# An antibody Fv against a DUF4404 family protein from Burkholderiales

Target sequence: MSQVDRLIEQHILESESHLRHIDELMDQARETSAPLHPALQARLSEIDQMRQAVADDLAGLRMDTGSGDPVQVRSTLQTLGAELEKALAAVMDTGRH

Starting Fv, with each chain numbered sequentially: VH: QVQLQQPGAELVQPGTSVRLSCKASGYTFTDLPIHWVKQRPGQGLEWIGEILPFNGDTNYNEKFKTKATLTVDKSSSTAYMQLSSLTSEDSAVYYCTRRDSNPTSFAYWGQGTLVTVSA VL: DIQMTQSPASLSASVGETVTITCRASGNIYPFLAWYQQKQGKSPQLLVYNANNLADGVPSRFSGSESGTQYSLKINSLQPEDFGSYYCQHRPLSSSTFGSGTKLELK

Predicted starting complex, target first:
Amino acid sequence: MSQVDRLIEQHILESESHLRHIDELMDQARETSAPLHPALQARLSEIDQMRQAVADDLAGLRMDTGSGDPVQVRSTLQTLGAELEKALAAVMDTGRH
Amino acid sequence: QVQLQQPGAELVQPGTSVRLSCKASGYTFTDLPIHWVKQRPGQGLEWIGEILPFNGDTNYNEKFKTKATLTVDKSSSTAYMQLSSLTSEDSAVYYCTRRDSNPTSFAYWGQGTLVTVSA
Amino acid sequence: DIQMTQSPASLSASVGETVTITCRASGNIYPFLAWYQQKQGKSPQLLVYNANNLADGVPSRFSGSESGTQYSLKINSLQPEDFGSYYCQHRPLSSSTFGSGTKLELK
Repeated sequence: MSQVDRLIEQHILESESHLRHIDELMDQARETSAPLHPALQARLSEIDQMRQAVADDLAGLRMDTGSGDPVQVRSTLQTLGAELEKALAAVMDTGRH
Repeated sequence: QVQLQQPGAELVQPGTSVRLSCKASGYTFTDLPIHWVKQRPGQGLEWIGEILPFNGDTNYNEKFKTKATLTVDKSSSTAYMQLSSLTSEDSAVYYCTRRDSNPTSFAYWGQGTLVTVSA
Repeated sequence: DIQMTQSPASLSASVGETVTITCRASGNIYPFLAWYQQKQGKSPQLLVYNANNLADGVPSRFSGSESGTQYSLKINSLQPEDFGSYYCQHRPLSSSTFGSGTKLELK
């Protein structure tokens, strides 16, 4: 039982948790009824494109068929989550005006 | 015609500050961020930062956090960059640029302002 | 942190030749890579976005491609107006990194 194998599995599990959180936030953004400012729409589109590419890498890591880096996948999903929370907060502020 | 208009040159003294302007036209100024890029003579491009005009949010390259301050004036559709505590290392061409609706590329560029810092 | 290595730093070529310029990432940057042309004394101009899409008005002799972490700009049948400097750009969320550049000179 390798410590390297345990670290890789931990990164995969954390990445799967981050991806679920991102999906929940994206669902919240889709349910917003107010029109989004074009700059925020562009930001959400950027996040969604990168989310899809990283989700594909994560699926490959779980299936042991991809070439993705588990540390990079996890850190990228953390960044996407933070950027998405920031974008959603900006949507709430625009809507109050 | 999307245009980003910049003054051609600024001659400044070391230790002072300068404020560079970038006047946008041909689109709704608040819709997209303005980015700033530095290019020293004969050298490559360095990203300084971005500002989103509709709410003033900024993101900076860590290298430039204490050198550059980005602001906007929505009423004149003008973005500004202030460079502080000027040294000879700040002598460069400074571009403003706007990405298109595709988030990964800078489609529109100003003509650049040549800042010369000389004693 | 992902590093971008652009090569070659300079390249001499004749009109009509085909040339290739590369950017290599130290890790996966997904397709968020652009290519720019800059002629001496002028602003950069976008050539390629998202690794392989030509910007409006760019001649079809330019093409972008990716293989693993390597991104390439190919110029088929080089024309006199193609000489100048070329830069790749990786734009991760909330930041941007340019490659060091490639100067393409007439032989």

Nothing was tested at the bench, and all structures and effects on binding were computed.

## The light-chain loops CDR-L1 and CDR-L3

The first replacement, light G27→R, probably left the Fv binding just as tightly, according to the prediction. The glycine in CDR-L1 had only grazed target Q72, whereas the arginine lay against it and hydrogen-bonded to target S75. The added contact may have been worth no more than the cost of ordering a long, flexible side chain. The starting design remained the incumbent.

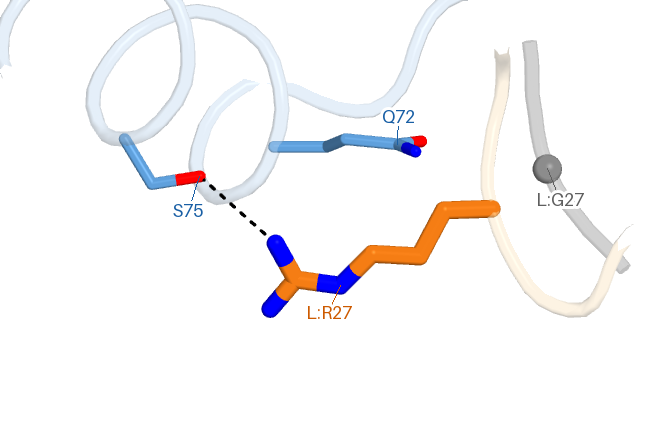
Light G27→R beside target Q72 and S75, with the old side chain gray, the new one orange and target residues blue. In every panel, a dashed line is a polar contact in that particular model; some don't hold up in repeat predictions, and the text doesn't count them.

The next variant, light R91→K, matched the incumbent in predicted binding. In CDR-L3, the arginine had formed a salt bridge with target E46 while sitting near the like charge of target R43. The lysine did neither and only brushed target M50, so the lost attraction and the relieved repulsion may have cancelled. Elsewhere, heavy F54 gained packing against target A39 and heavy P103 against target Q49, while light Y30 lost its hydrogen bond to target D57. The variant was set aside.

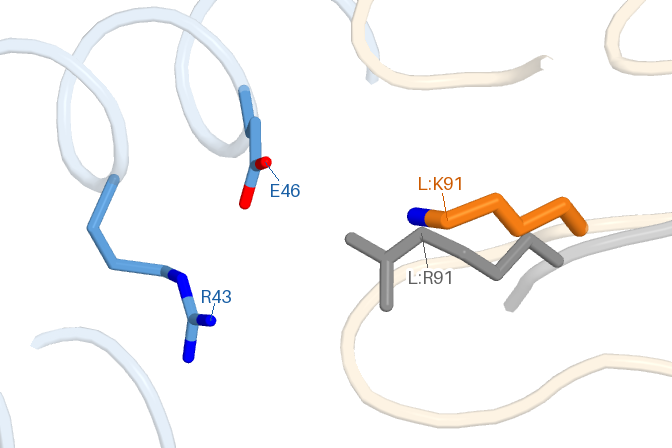
Light R91→K with target R43 and E46.

As for light S96→A, the Fv was predicted to bind about as well as before. Neither residue made lasting contact with the target from this CDR-L3 position, which suggested that the hydroxyl mattered little to the interface. The serine stayed.

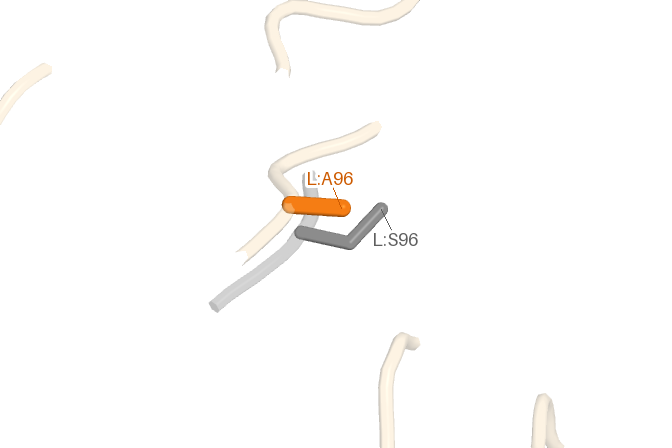
Light S96→A, with no target residue near enough to be drawn.

The light P31→R variant was predicted to bind more strongly, and it became the incumbent. The contacts did not explain why, since neither proline nor arginine engaged the target steadily. A change in the flexibility of CDR-L1 was one possibility, and longer-range attraction to this acidic target was another.

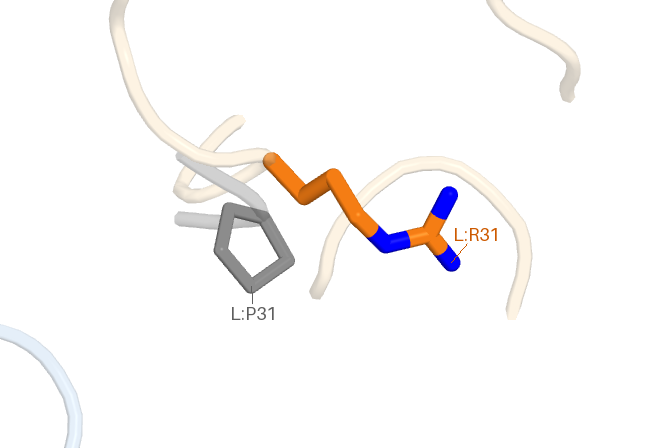
Light P31→R, with no target residue within drawing range.

Here light P92→A, added on top of light R31, raised predicted binding and was carried forward. The proline had made glancing contact with target M50, and the alanine had no stable partner at all. Next door, however, light L93 now packed against target R43 and hydrogen-bonded to it through the backbone. Heavy F54 also picked up target T94, while heavy E50 lost its salt bridge to target R43. Proline restricts the backbone, so removing it may have let CDR-L3 settle into a better fit.

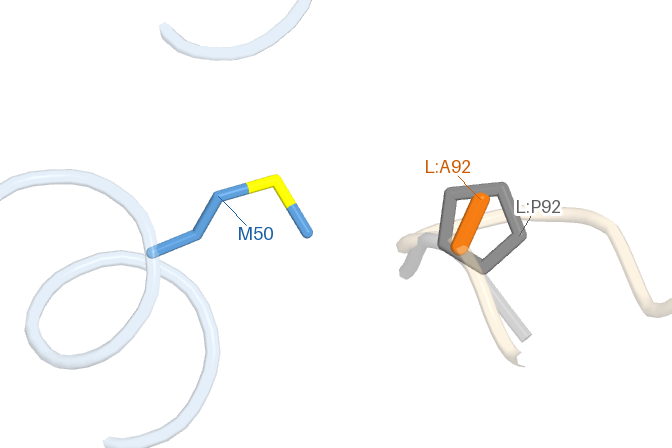
Light P92→A beside target M50.

In terms of predicted binding, light F32→L was a step backward from the incumbent. The phenylalanine in CDR-L1 had covered target Q49 and M50, but the leucine reached only the methionine, and light L93 also lost its packing against target R43. A broad, flat ring apparently suited this stretch of helix better than a smaller, branched side chain, so the phenylalanine was retained.

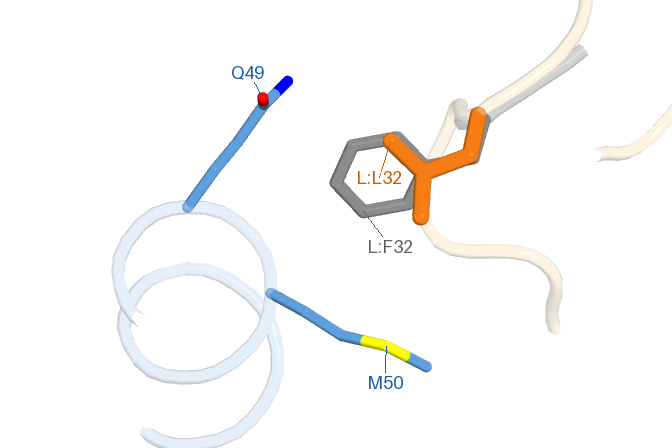
Light F32→L with target Q49 and M50.

## CDR-H1 and the surroundings of target E46

Heavy L32→W probably left the Fv binding less tightly, going by the calculation, and was dropped. The leucine in CDR-H1 had just reached target A42, yet the much larger tryptophan found no persistent contact. The indole may have been hard to accommodate in the loop, though so small a change in contacts left the cause unclear.

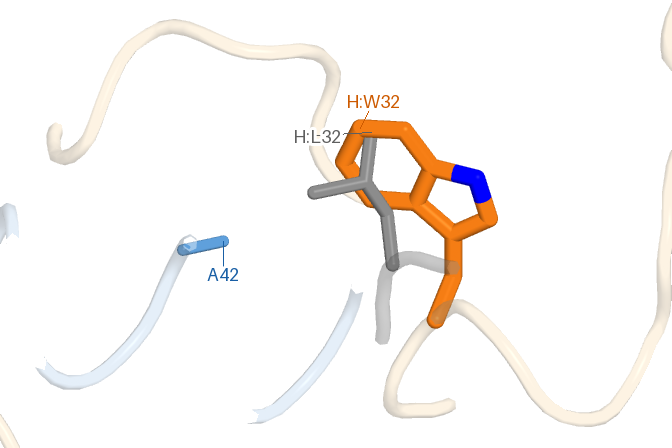
Heavy L32→W beside target A42.

A variant pairing heavy T104→Q with light R91→K outperformed the incumbent in the prediction, and both replacements were kept. In CDR-H3, the threonine's packing against target E46 gave way to a hydrogen bond from the longer glutamine to target Q49. Light K91 this time preserved the salt bridge to target E46 while avoiding the arginine's close approach to target R43, and light F32 extended its packing to target A53.

Keeping the attraction without the repulsion made chemical sense, but neither replacement could take the credit. The lysine alone had been neutral in an earlier background, and the glutamine had not been tried separately.

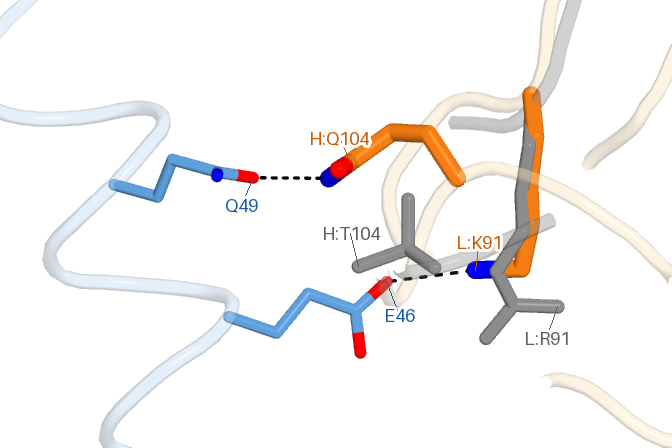
Light R91→K and heavy T104→Q with target E46 and Q49.

## Light-chain contacts near target Q72 and E83

As for light G27→R, tried again on the new incumbent, modelled binding ended up about where it had been. The arginine once more turned a faint touch on target Q72 into proper packing, now without the hydrogen bond to target S75. That packing again seemed to be worth little, and the glycine remained.

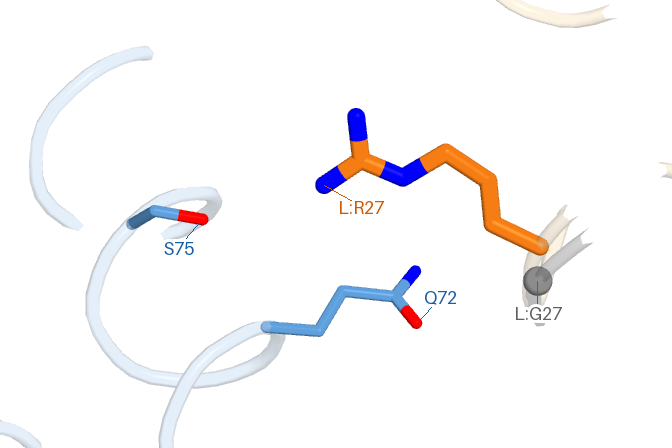
Light G27→R with target Q72 and S75.

The light L93→S variant was expected to bind less strongly. From CDR-L3, the leucine had nestled among target R43, E46, I47, M50, L80 and E83, a hydrophobic patch bordered by charged side chains. The serine kept the backbone hydrogen bond to target R43 and added a hydrogen bond to target E83, but packed only against target E46. Light S94 also gained packing against target E83, and heavy T58 a backbone hydrogen bond to target K86. These additions apparently could not repay the loss of buried nonpolar surface, and the leucine stayed.

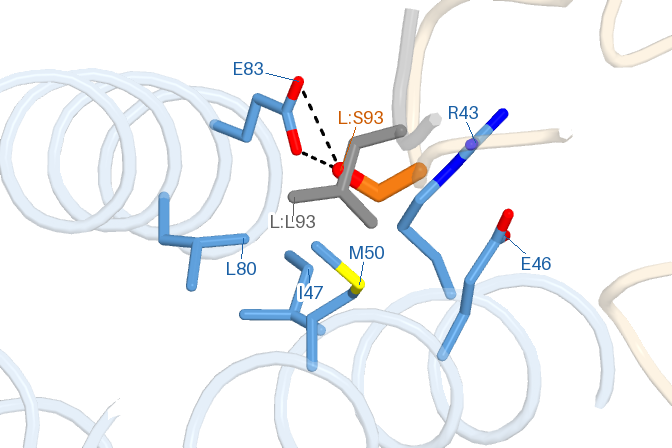
Light L93→S among target R43, E46, I47, M50, L80 and E83.

## The heavy-chain loops

Here heavy P103→L kept predicted binding steady and was not adopted. The proline in CDR-H3 had rested on target E46, whereas the leucine held no lasting contact. Its neighbor, heavy Q104, took up packing against target E46 and let go of its hydrogen bond to target Q49. The loop seemed able to exchange one arrangement for another of similar worth.

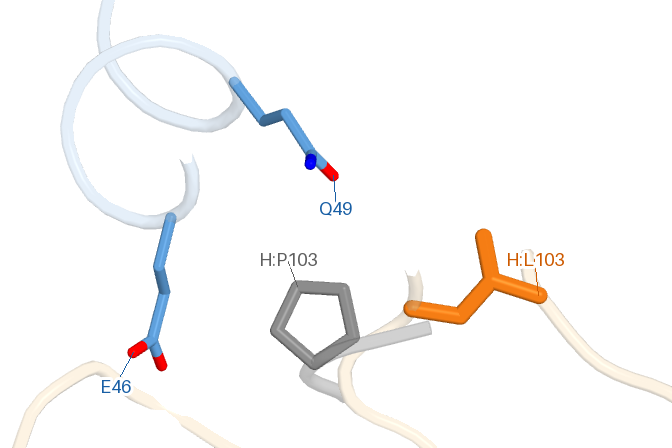
Heavy P103→L with target E46 and Q49.

In terms of computed binding, heavy D31→Y together with heavy N55→L was a large step backward, and the pair was discarded. In CDR-H1, the aspartate had packed against target P38, and the tyrosine covered target H37 as well. In CDR-H2, the leucine sat against target A90, which the asparagine had only skimmed. Nothing in this added packing accounted for the loss. The original polar residues may have supported loop shape or solvation, but the damage could not be assigned to either replacement.

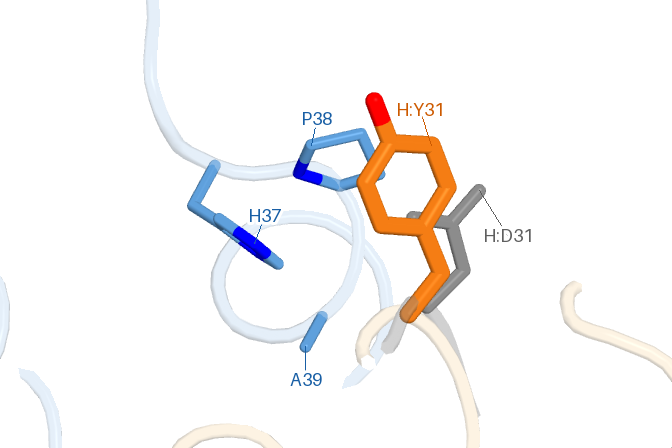
Heavy D31→Y with target H37, P38 and A39.

## CDR-L1, CDR-H3 and CDR-L2

Light G27→Q probably left the modelled Fv binding just as tightly. Like arginine before it, the glutamine leaned on target Q72, which the glycine had scarcely reached. With charged and neutral side chains giving the same result, this position looked tolerant but unrewarding, and the incumbent stood.

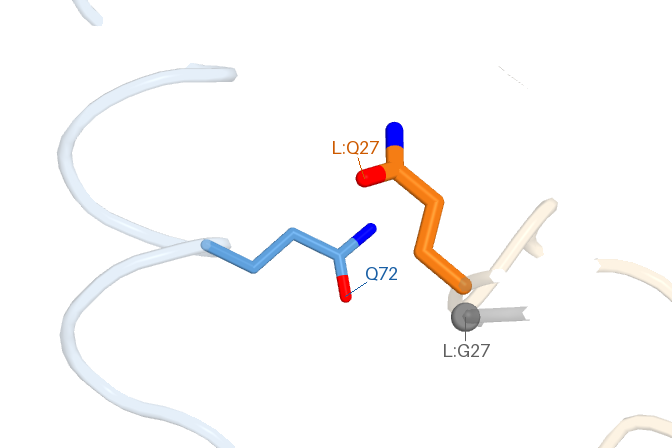
Light G27→Q beside target Q72.

Set against the incumbent, heavy P103→K came out level in predicted binding. The lysine gave up the proline's packing against target E46 and found no steady partner. As in the leucine variant, heavy Q104 traded its hydrogen bond to target Q49 for packing against target E46, and this time heavy R99 also gained a salt bridge to that glutamate. Neighboring residues again appeared to compensate, and the proline was left in place.

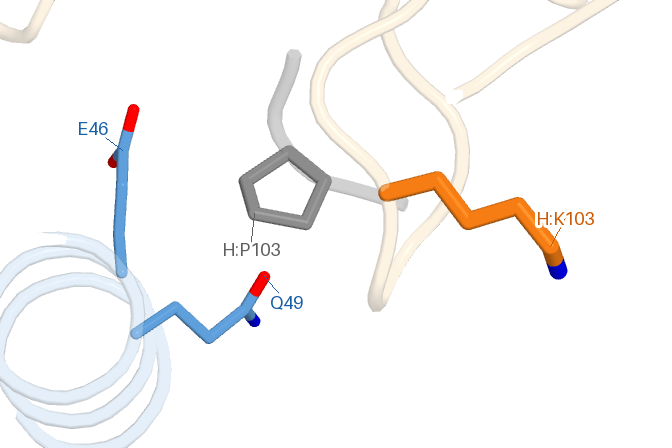
Heavy P103→K with target E46 and Q49.

As for light N52→R, the Fv ended up with much the same computed binding, and the asparagine was kept. Neither side chain held a contact with the target from CDR-L2. Extra positive charge was therefore unlikely to help regardless of where it was placed.

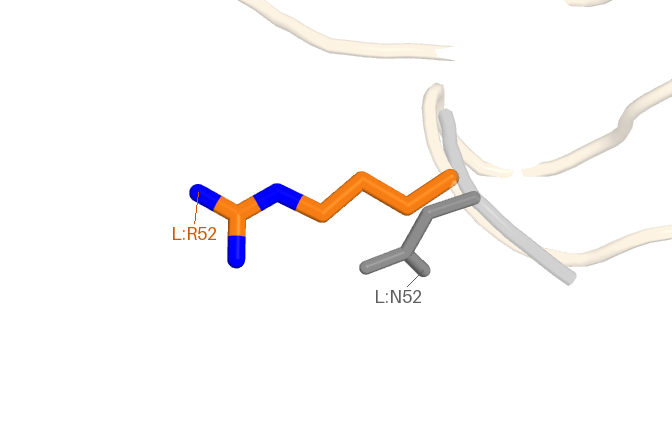
Light N52→R, with no target residue close enough to appear.

The light Y30→R variant was predicted to bind more strongly, and it replaced the incumbent. The tyrosine in CDR-L1 had lain across target A53, V54 and D57 and hydrogen-bonded to the aspartate. The arginine preserved that packing, made a salt bridge with target D57 and added a hydrogen bond to target Q72. Its aliphatic stem plausibly stood in for the ring, while its guanidinium offered the carboxylate a complementary charge.

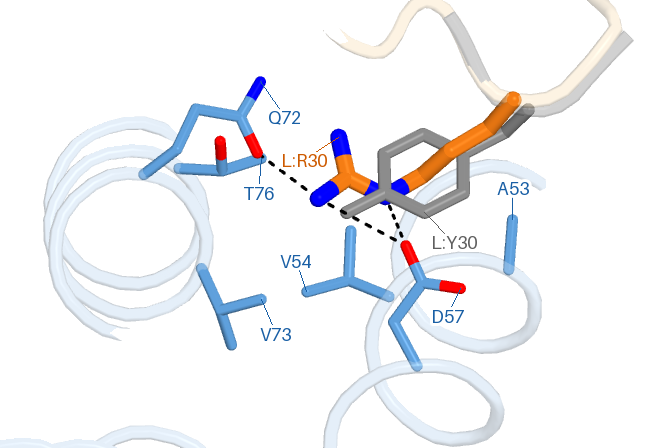
Light Y30→R with target A53, V54, D57, Q72, V73 and T76.

## The interface as a whole

The best design overall carried heavy T104→Q with light Y30→R, P31→R, R91→K and P92→A. It was predicted to bind far better than the starting Fv, and its interface was modelled with confidence.

Final sequence: VH: QVQLQQPGAELVQPGTSVRLSCKASGYTFTDLPIHWVKQRPGQGLEWIGEILPFNGDTNYNEKFKTKATLTVDKSSSTAYMQLSSLTSEDSAVYYCTRRDSNPQSFAYWGQGTLVTVSA VL: DIQMTQSPASLSASVGETVTITCRASGNIRRFLAWYQQKQGKSPQLLVYNANNLADGVPSRFSGSESGTQYSLKINSLQPEDFGSYYCQHKALSSSTFGSGTKLELK

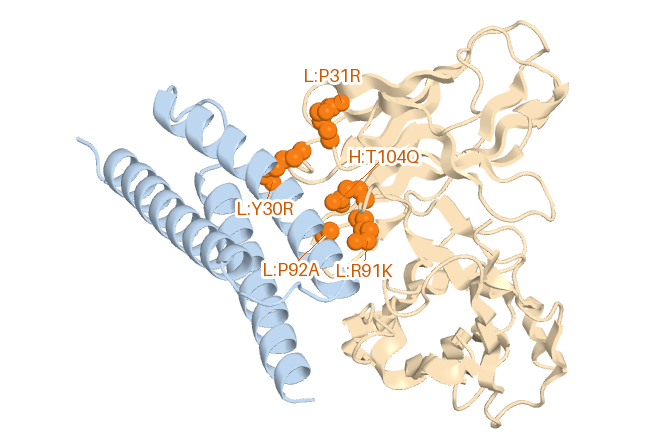
The final complex, with the target pale blue, the Fv pale orange and the side chains that differ from the start as orange spheres.

On this largely helical site, the predictions favored hydrophobic packing flanked by well-placed charges. They preferred leucine at light 93, against target I47, M50 and L80, and an aromatic ring at light 32, over target Q49, M50 and A53. They favored arginine at light 30, facing target D57, and the combination of lysine at light 91, facing target E46, with glutamine at heavy 104. They also preferred arginine at light 31 and alanine at light 92 to the original prolines, although neither held the target directly.

Around these positions, light N28 hydrogen-bonded to target D57 and Q72, and light S94 to target E83, while heavy D31, L52 and F54 covered target H37 to L40. None of those binder residues was varied alone, so their individual worth remained open. The replacements tried at light 27, 52 and 96 and at heavy 103 made little predicted difference.

The predictions argued against a small polar residue at light 93, leucine in place of the ring at light 32, tryptophan at heavy 32 and, most strongly, tyrosine at heavy 31 combined with leucine at heavy 55. Added contact alone was a poor guide: they favored preserving the light chain's nonpolar packing while pairing its basic side chains with target E46 and D57.